Mutating a minibinder against a PepSY domain-containing protein

The site on this target, a PepSY domain-containing protein from Paracoccaceae, posed a problem of mixed chemistry. Along one strand, basic side chains lay close to hydrophobic and acidic ones, while nearby helices added a methionine and another arginine. A binder had to cover the nonpolar surface while accommodating charges of both signs and the exposed backbone of the strand.

Target sequence: MRRILTTFALALVLTAGAARADNDCRVPAADWQPREAVLALAKDRGWTVTRIETDDGCYEVRGRDSEGRKLKARLDPAALAIIKLKLGEGECSVPMADWQPREAVQTLAKHNGWAVQRIKIDDGCYKILGRDGAGRKIEIALDPATLAVVETGYEFEEGDPGRFLAPGPAGTDGDSVGGLPAPDGGSAPE

Starting minibinder, 65 residues: MSDLEEFLRLLERLRPEAEEDPDIAEFFRNVELAIRSGLSPEQIVYMFLEEARFLLREVERRARR

The predicted pose of the binder on its target:
Amino acid sequence: MRRILTTFALALVLTAGAARADNDCRVPAADWQPREAVLALAKDRGWTVTRIETDDGCYEVRGRDSEGRKLKARLDPAALAIIKLKLGEGECSVPMADWQPREAVQTLAKHNGWAVQRIKIDDGCYKILGRDGAGRKIEIALDPATLAVVETGYEFEEGDPGRFLAPGPAGTDGDSVGGLPAPDGGSAPE
Amino acid sequence: MSDLEEFLRLLERLRPEAEEDPDIAEFFRNVELAIRSGLSPEQIVYMFLEEARFLLREVERRARR
């Protein structure tokens, strides 16, 4: 008799989180939170908002974080959960003749402990897609000549606790990537 | 087969997919930019071969479903 109640409660909890995180939001208009709720959420996080748009059925917030970094956030319009967060500016204009080789990017990622899924070129930068040491999905833009991080992106999956960041400006201990010593990067082929 | 020969085959296999895959379209734009920037064929293969291999694996993975 008591086992039925316990199993029922656990089953209800386990079945609550069904959908995977998705860059396209599929929320009926009736379930959307108003723009004022988005502004309140941004204020609680210490963001300065410059624009709120609707894109692919999601809210998209542009502005700056509490440290002044350019910010772009994609939010589920019902839960106001962060689906994707980008910090910095991921546009590069270095001539390709001055680029470091792809192997240097792989070496940097290994030194930072990133599990690389893909390295591509986007907006004139190298871009690493993969996971950090905490298992979070990351998207890192690098200046292709210096390998400096110019943009850090996070993609939060359904059930990731980071998509519901605590309110307030105290922030985001351990959320930044980078800050390791540069590898001895003379590995460029010659 | 040389890396250049492999790369050219990968380009041939990937080009039809660029119409429906924005990542593949962007890859081709970057290869074209490298050509216009005056990089040698060897430099281009060195820069792009691993990405081309990855993209084809992803195309083939999706096709099995």

The complexes described here were predicted, and every effect on binding was assessed from the modelled interface, with nothing measured.

In the starting model, the binder engaged the target mainly through its second and third helices. Binder D23, E26 and E51 faced the charged strand residues R118 and K120, while binder N30, M47 and F48 gathered around target I121. Binder L33 and L39 covered target M96. Each step introduced one mutation into the reference, meaning the best design up to that point, and the mutation was kept only if the variant outperformed it.

Step 1. M47L, in the binder's third helix, underperformed the starting design in silico. The methionine had rested against target W99 and I121, whereas the leucine variant could not be docked with confidence, leaving no new contacts to interpret. Leucine is similarly hydrophobic but branched and shorter in reach, so the spot may have suited methionine's slender, flexible chain. M47 was retained.

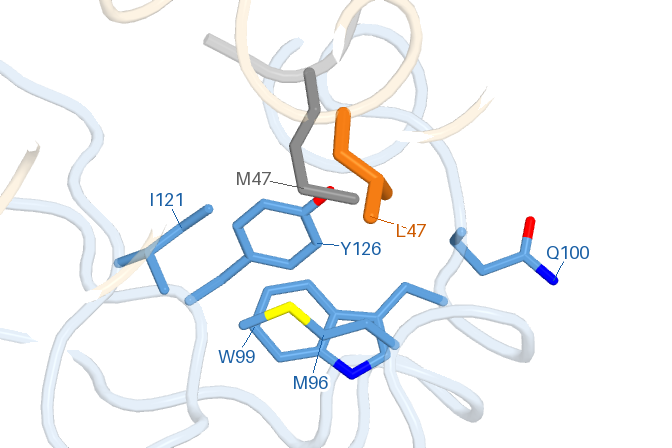
M47L near target W99 and I121, with the old side chain in gray, the new one in orange and the target's residues in blue. The close-ups each come from a single predicted structure, whose polar contacts are dashed; the text follows the consensus of the predictions, so the two can differ.

Step 2. E50Y, also in the third helix, fell below the reference in silico. The glutamate had lain against target R102 without forming a salt bridge. Tyrosine removed a negative charge near that arginine and added a bulky ring with a hydroxyl group, but the predicted complex was too uncertain to show which change mattered. The mutation was dropped.

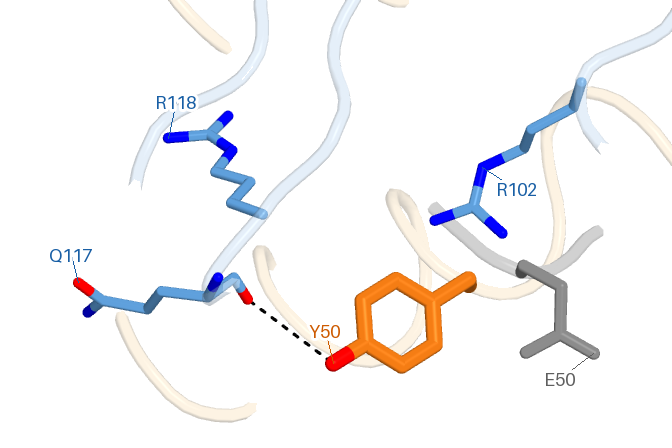
E50Y, shown with target R102, Q117 and R118.

Step 3. With E26M, in the second helix, the variant performed about as well as the reference in silico. The glutamate had been in a mixed environment, forming a salt bridge with target K120 while pressing against the similarly charged D122. Methionine still touched D122 but shed both the attraction and the repulsion, which may have roughly cancelled. Binder D23 also lost its nonpolar contact with target R118. The reference was unchanged.

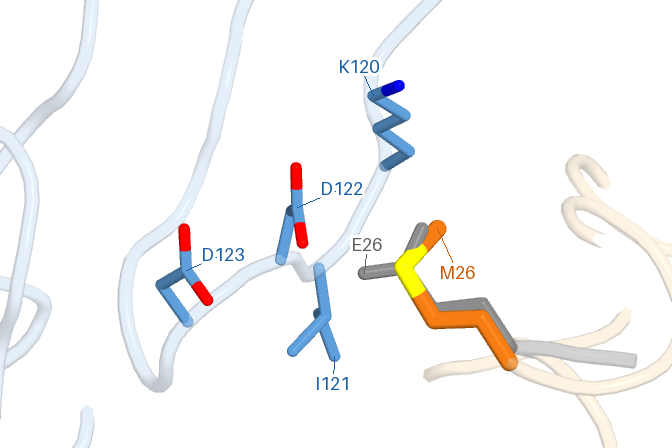
E26M beside target K120, I121 and D122.

Step 4. E26N outperformed the reference in silico. Like methionine, asparagine gave up the salt bridge to target K120, relieved the repulsion from D122 and cost binder D23 its close fit against R118. Unlike methionine, it formed a hydrogen bond to the backbone of target I121, which binder N30 also engaged. The comparison suggested that removing the charge was insufficient, and that the gain came from a small amide fitting against the strand's backbone. This variant became the reference.

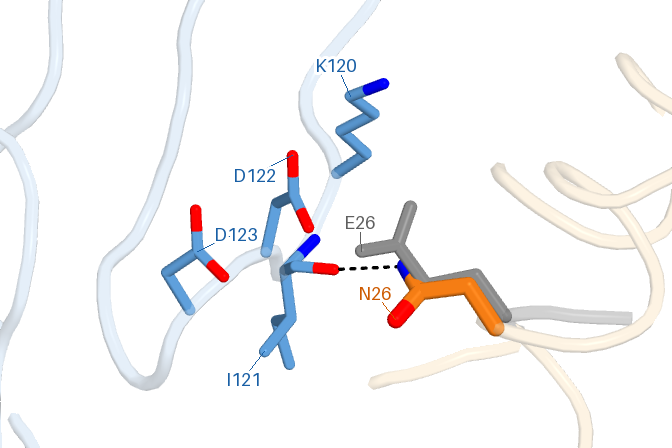
E26N alongside target K120, I121 and D122.

Step 5. D23M, in the second helix, underperformed by a wide margin in silico. The aspartate had formed salt bridges with target R118 and K120, which lie on the same face of the strand. Methionine cannot pair with either charge, and no reliable binding arrangement emerged for the variant. The likely lesson was that this carboxylate helped to anchor the binder, so D23 stayed.

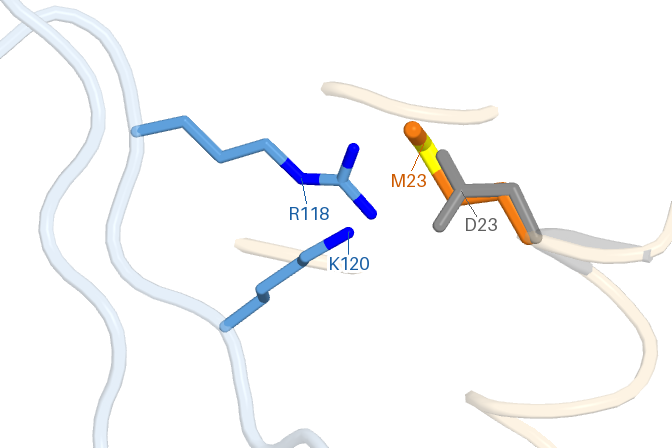
D23M with target R118 and K120, the variant superimposed on the earlier design's pose.

Step 6. Shortening an acid in the third helix, E51D, gave a design that outperformed the reference in silico. The glutamate had formed a salt bridge with target R118 and leaned on K120. Aspartate preserved the salt bridge but, in this model, no longer lay against the lysine. Since no contact was added, the explanation was tentative: a shorter chain may have held the same charge in place with less loss of flexibility. E51D was carried forward with E26N.

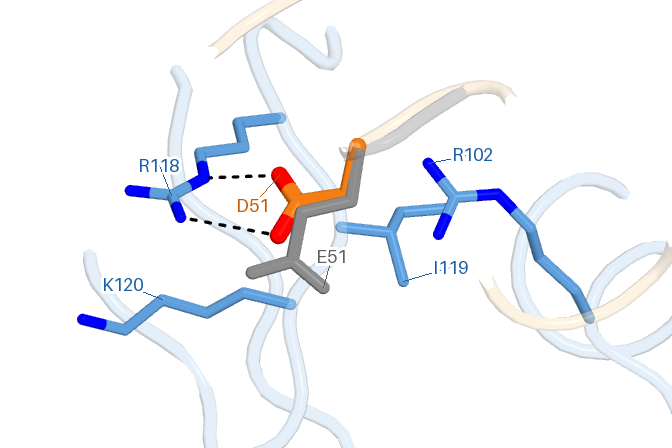
E51D near target R118 and K120, with the old binder superimposed on the new pose.

Step 7. Y46D, in the third helix, outperformed the reference in silico. The tyrosine had only grazed target R102 and E103, and the aspartate made only marginal contact with R102. The binder also settled into a somewhat different position on the target. A small acid near an arginine could offer favorable electrostatics, and removing the ring could have allowed the repositioning, although these faint contacts established neither idea. The new reference contained E26N, E51D and Y46D.

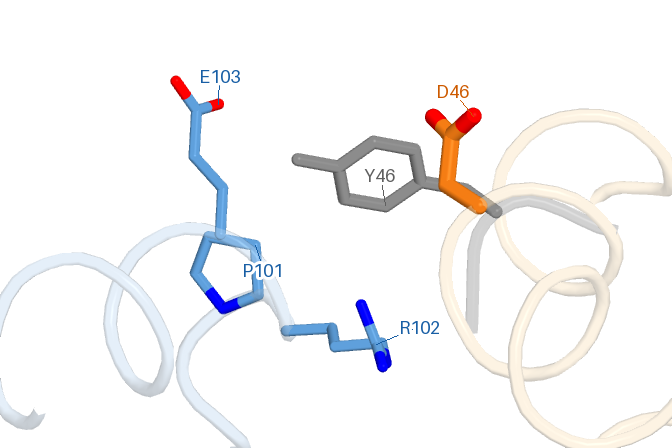
Y46D next to target P101, R102 and E103.

Step 8. A34R, in the second helix, heavily underperformed in silico. The alanine had sat just within reach of target M96, beside the hydrophobic contacts made by binder L33 and L39. The arginine variant yielded no trustworthy model of the complex. A long, charged side chain plausibly crowded this nonpolar corner or was costly to bury there, and alanine was kept.

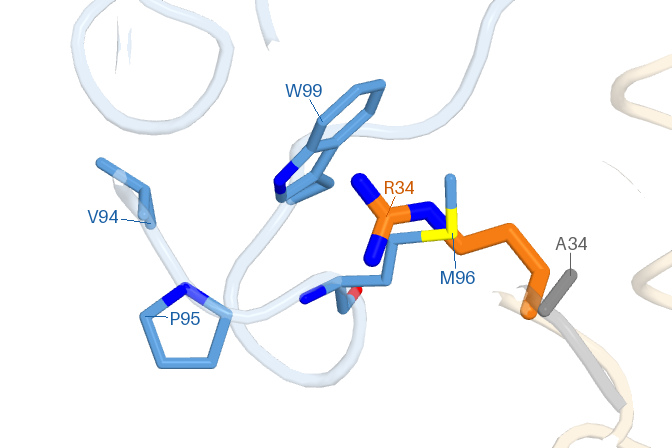
A34R near target P95, M96 and W99, with the variant overlaid on the earlier design's pose.

Step 9. The F54D variant, altered in the third helix, underperformed the reference in silico. Phenylalanine had lain against target R118, whereas aspartate merely brushed R102, Q117 and R118 and formed no salt bridge. Arginine offers a hydrocarbon stem and a flat guanidinium group, both of which can sit well against an aromatic ring. Losing that surface apparently cost more than a nearby negative charge returned. F54 remained.

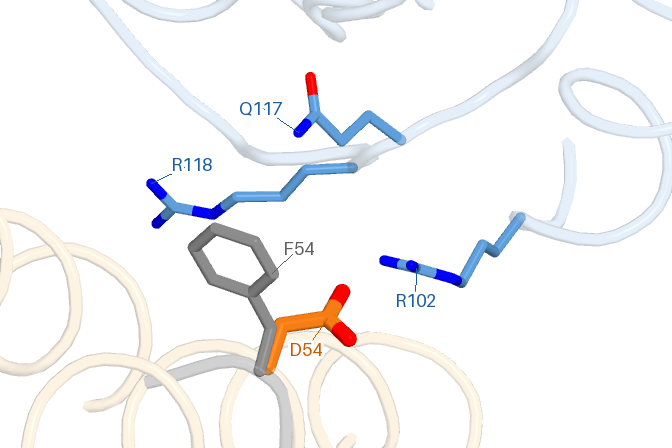
F54D among target R102, Q117 and R118.

Step 10. L33V, in the second helix, was on a par with the reference in silico. Both leucine and valine made hydrophobic contact with target M96. The smaller side chain seemed sufficient to cover the methionine, suggesting some tolerance of size at this position. With no gain to carry forward, the reference kept L33.

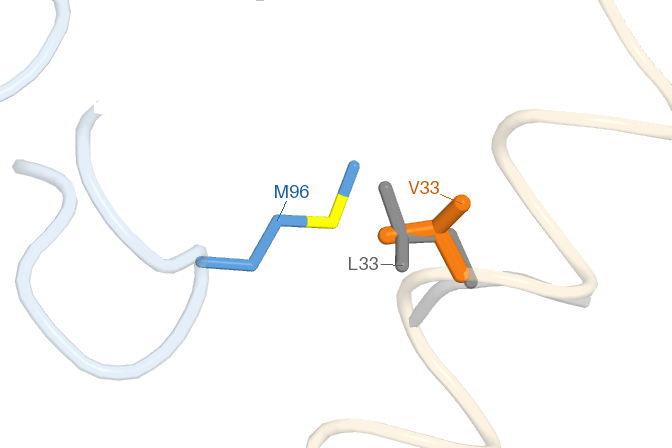
L33V beside target M96.

Step 11. M47Y substantially underperformed the reference in silico. By this stage the methionine was in contact with target I121 but no longer with W99. Tyrosine gave up I121 and met target Y126 instead, while binder A34 came into closer contact with M96. These new contacts evidently did not compensate. Together with M47L, the result suggested that the space beside I121 favored a flexible, unbranched chain over a branched or aromatic one, and the mutation was discarded.

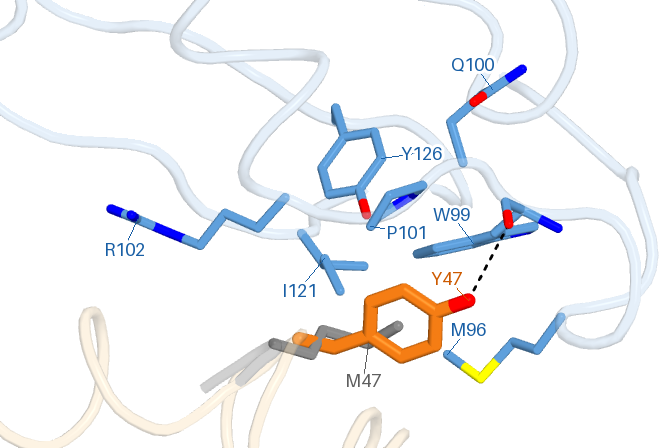
M47Y with target M96, W99, I121 and Y126.

Step 12. For E50F, the in silico result was essentially level with the reference. Phenylalanine lay against target R102, as the glutamate had. Elsewhere, binder D51 lost a contact with target K120 that had been present in the current reference. Position 50 therefore did not seem to require a negative charge, and a ring could be accommodated. The poorer result for E50Y might have reflected its hydroxyl or the earlier background in which it was tested. E50 was left in place.

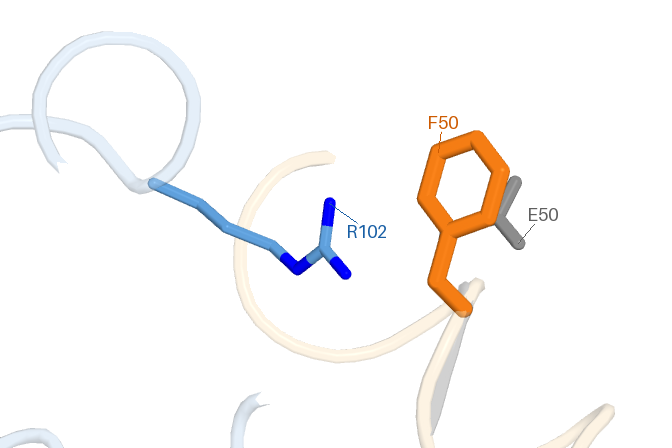
E50F beside target R102, with the old binder overlaid on the new pose.

Step 13. L55F, in the third helix, fell far short of the reference in silico. Both the leucine and the phenylalanine made only glancing contact with target R118, so the larger changes lay elsewhere. Binder D23 lost its salt bridges to R118 and K120, and binder D51 no longer rested against K120. The added bulk probably disturbed the arrangement of these acids, echoing the cost of removing D23 itself. Leucine was retained.

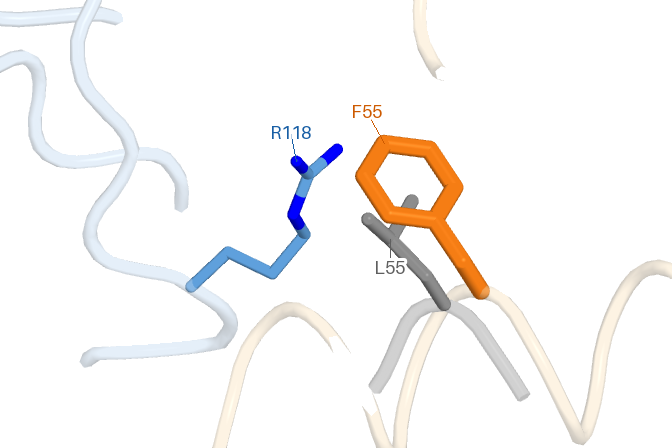
L55F near target R118.

Step 14. D46W underperformed the reference in silico. Where aspartate had been at the fringe of target R102, tryptophan skimmed R102 and E103, much as the original tyrosine had. Neither aromatic residue made a substantial contact, and each fared worse than aspartate. This supported a preference for a small or acidic residue here, without separating size from charge. D46 stayed.

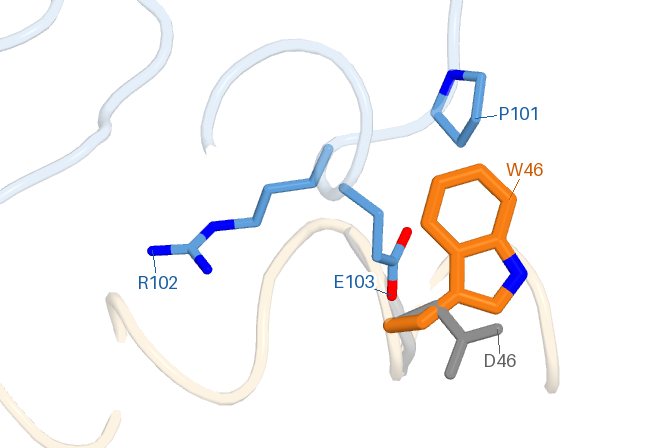
D46W next to target P101, R102 and E103.

Step 15. N26H underperformed the reference in silico, and the deficit was large. Histidine kept the hydrogen bond to the backbone of target I121 and added another to D122, while binder D51 lost its contact with target K120. The contacts alone did not account for so large a drop. The bulkier ring may have fitted the strand less comfortably than asparagine, in which case extra hydrogen bonding could not make up for poorer geometry. N26 was kept.

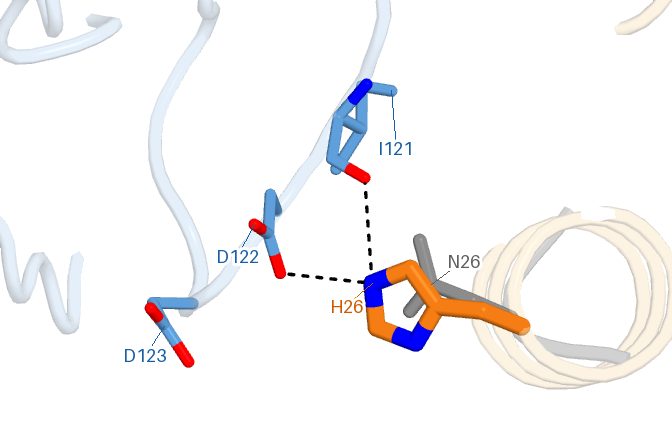
N26H alongside target I121, D122 and D123.

The best design overall was the reference established at step 7, combining E26N, Y46D and E51D. It far outperformed the starting design in silico, and its interface was predicted with confidence.

Final design: MSDLEEFLRLLERLRPEAEEDPDIANFFRNVELAIRSGLSPEQIVDMFLEDARFLLREVERRARR

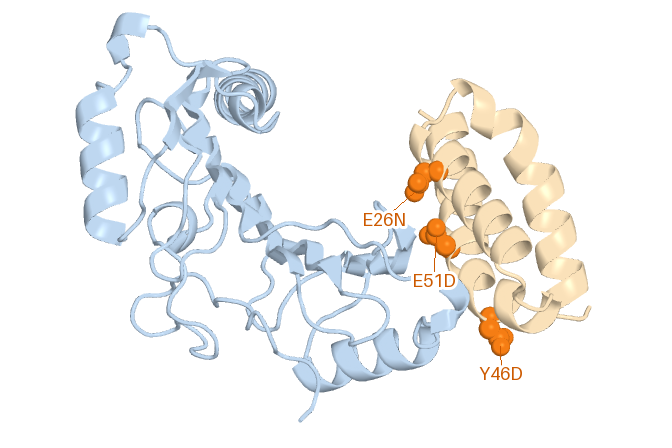
The whole final complex, with the target in pale blue, the binder in pale orange and the side chains that differ from the start as orange spheres.

For this target, the predictions favored a binder that met the R118 and K120 pair with short acids at positions 23 and 51, and covered R118 with an aromatic ring at 54. At target I121, they favored asparagine at binder position 26 to hydrogen-bond with the backbone, together with methionine at 47 against the side chain. Binder N30 and F48 also contacted I121 but were never varied. Target M96 was covered by binder L39 and by either leucine or valine at 33, with a small residue preferred to arginine at 34. Near target R102, aspartate was favored at binder position 46, while 50 accepted glutamate or phenylalanine.

The predictions argued against removing the charge at binder position 23, trading the ring at 54 for an acid, or placing leucine at 47 or tyrosine at 50. They also disfavored the rings tried at 26, 46, 47 and 55, even where a ring brought new contacts. The most promising binder in these models used compact polar side chains along the charged strand and kept its existing hydrophobic contacts with I121 and M96.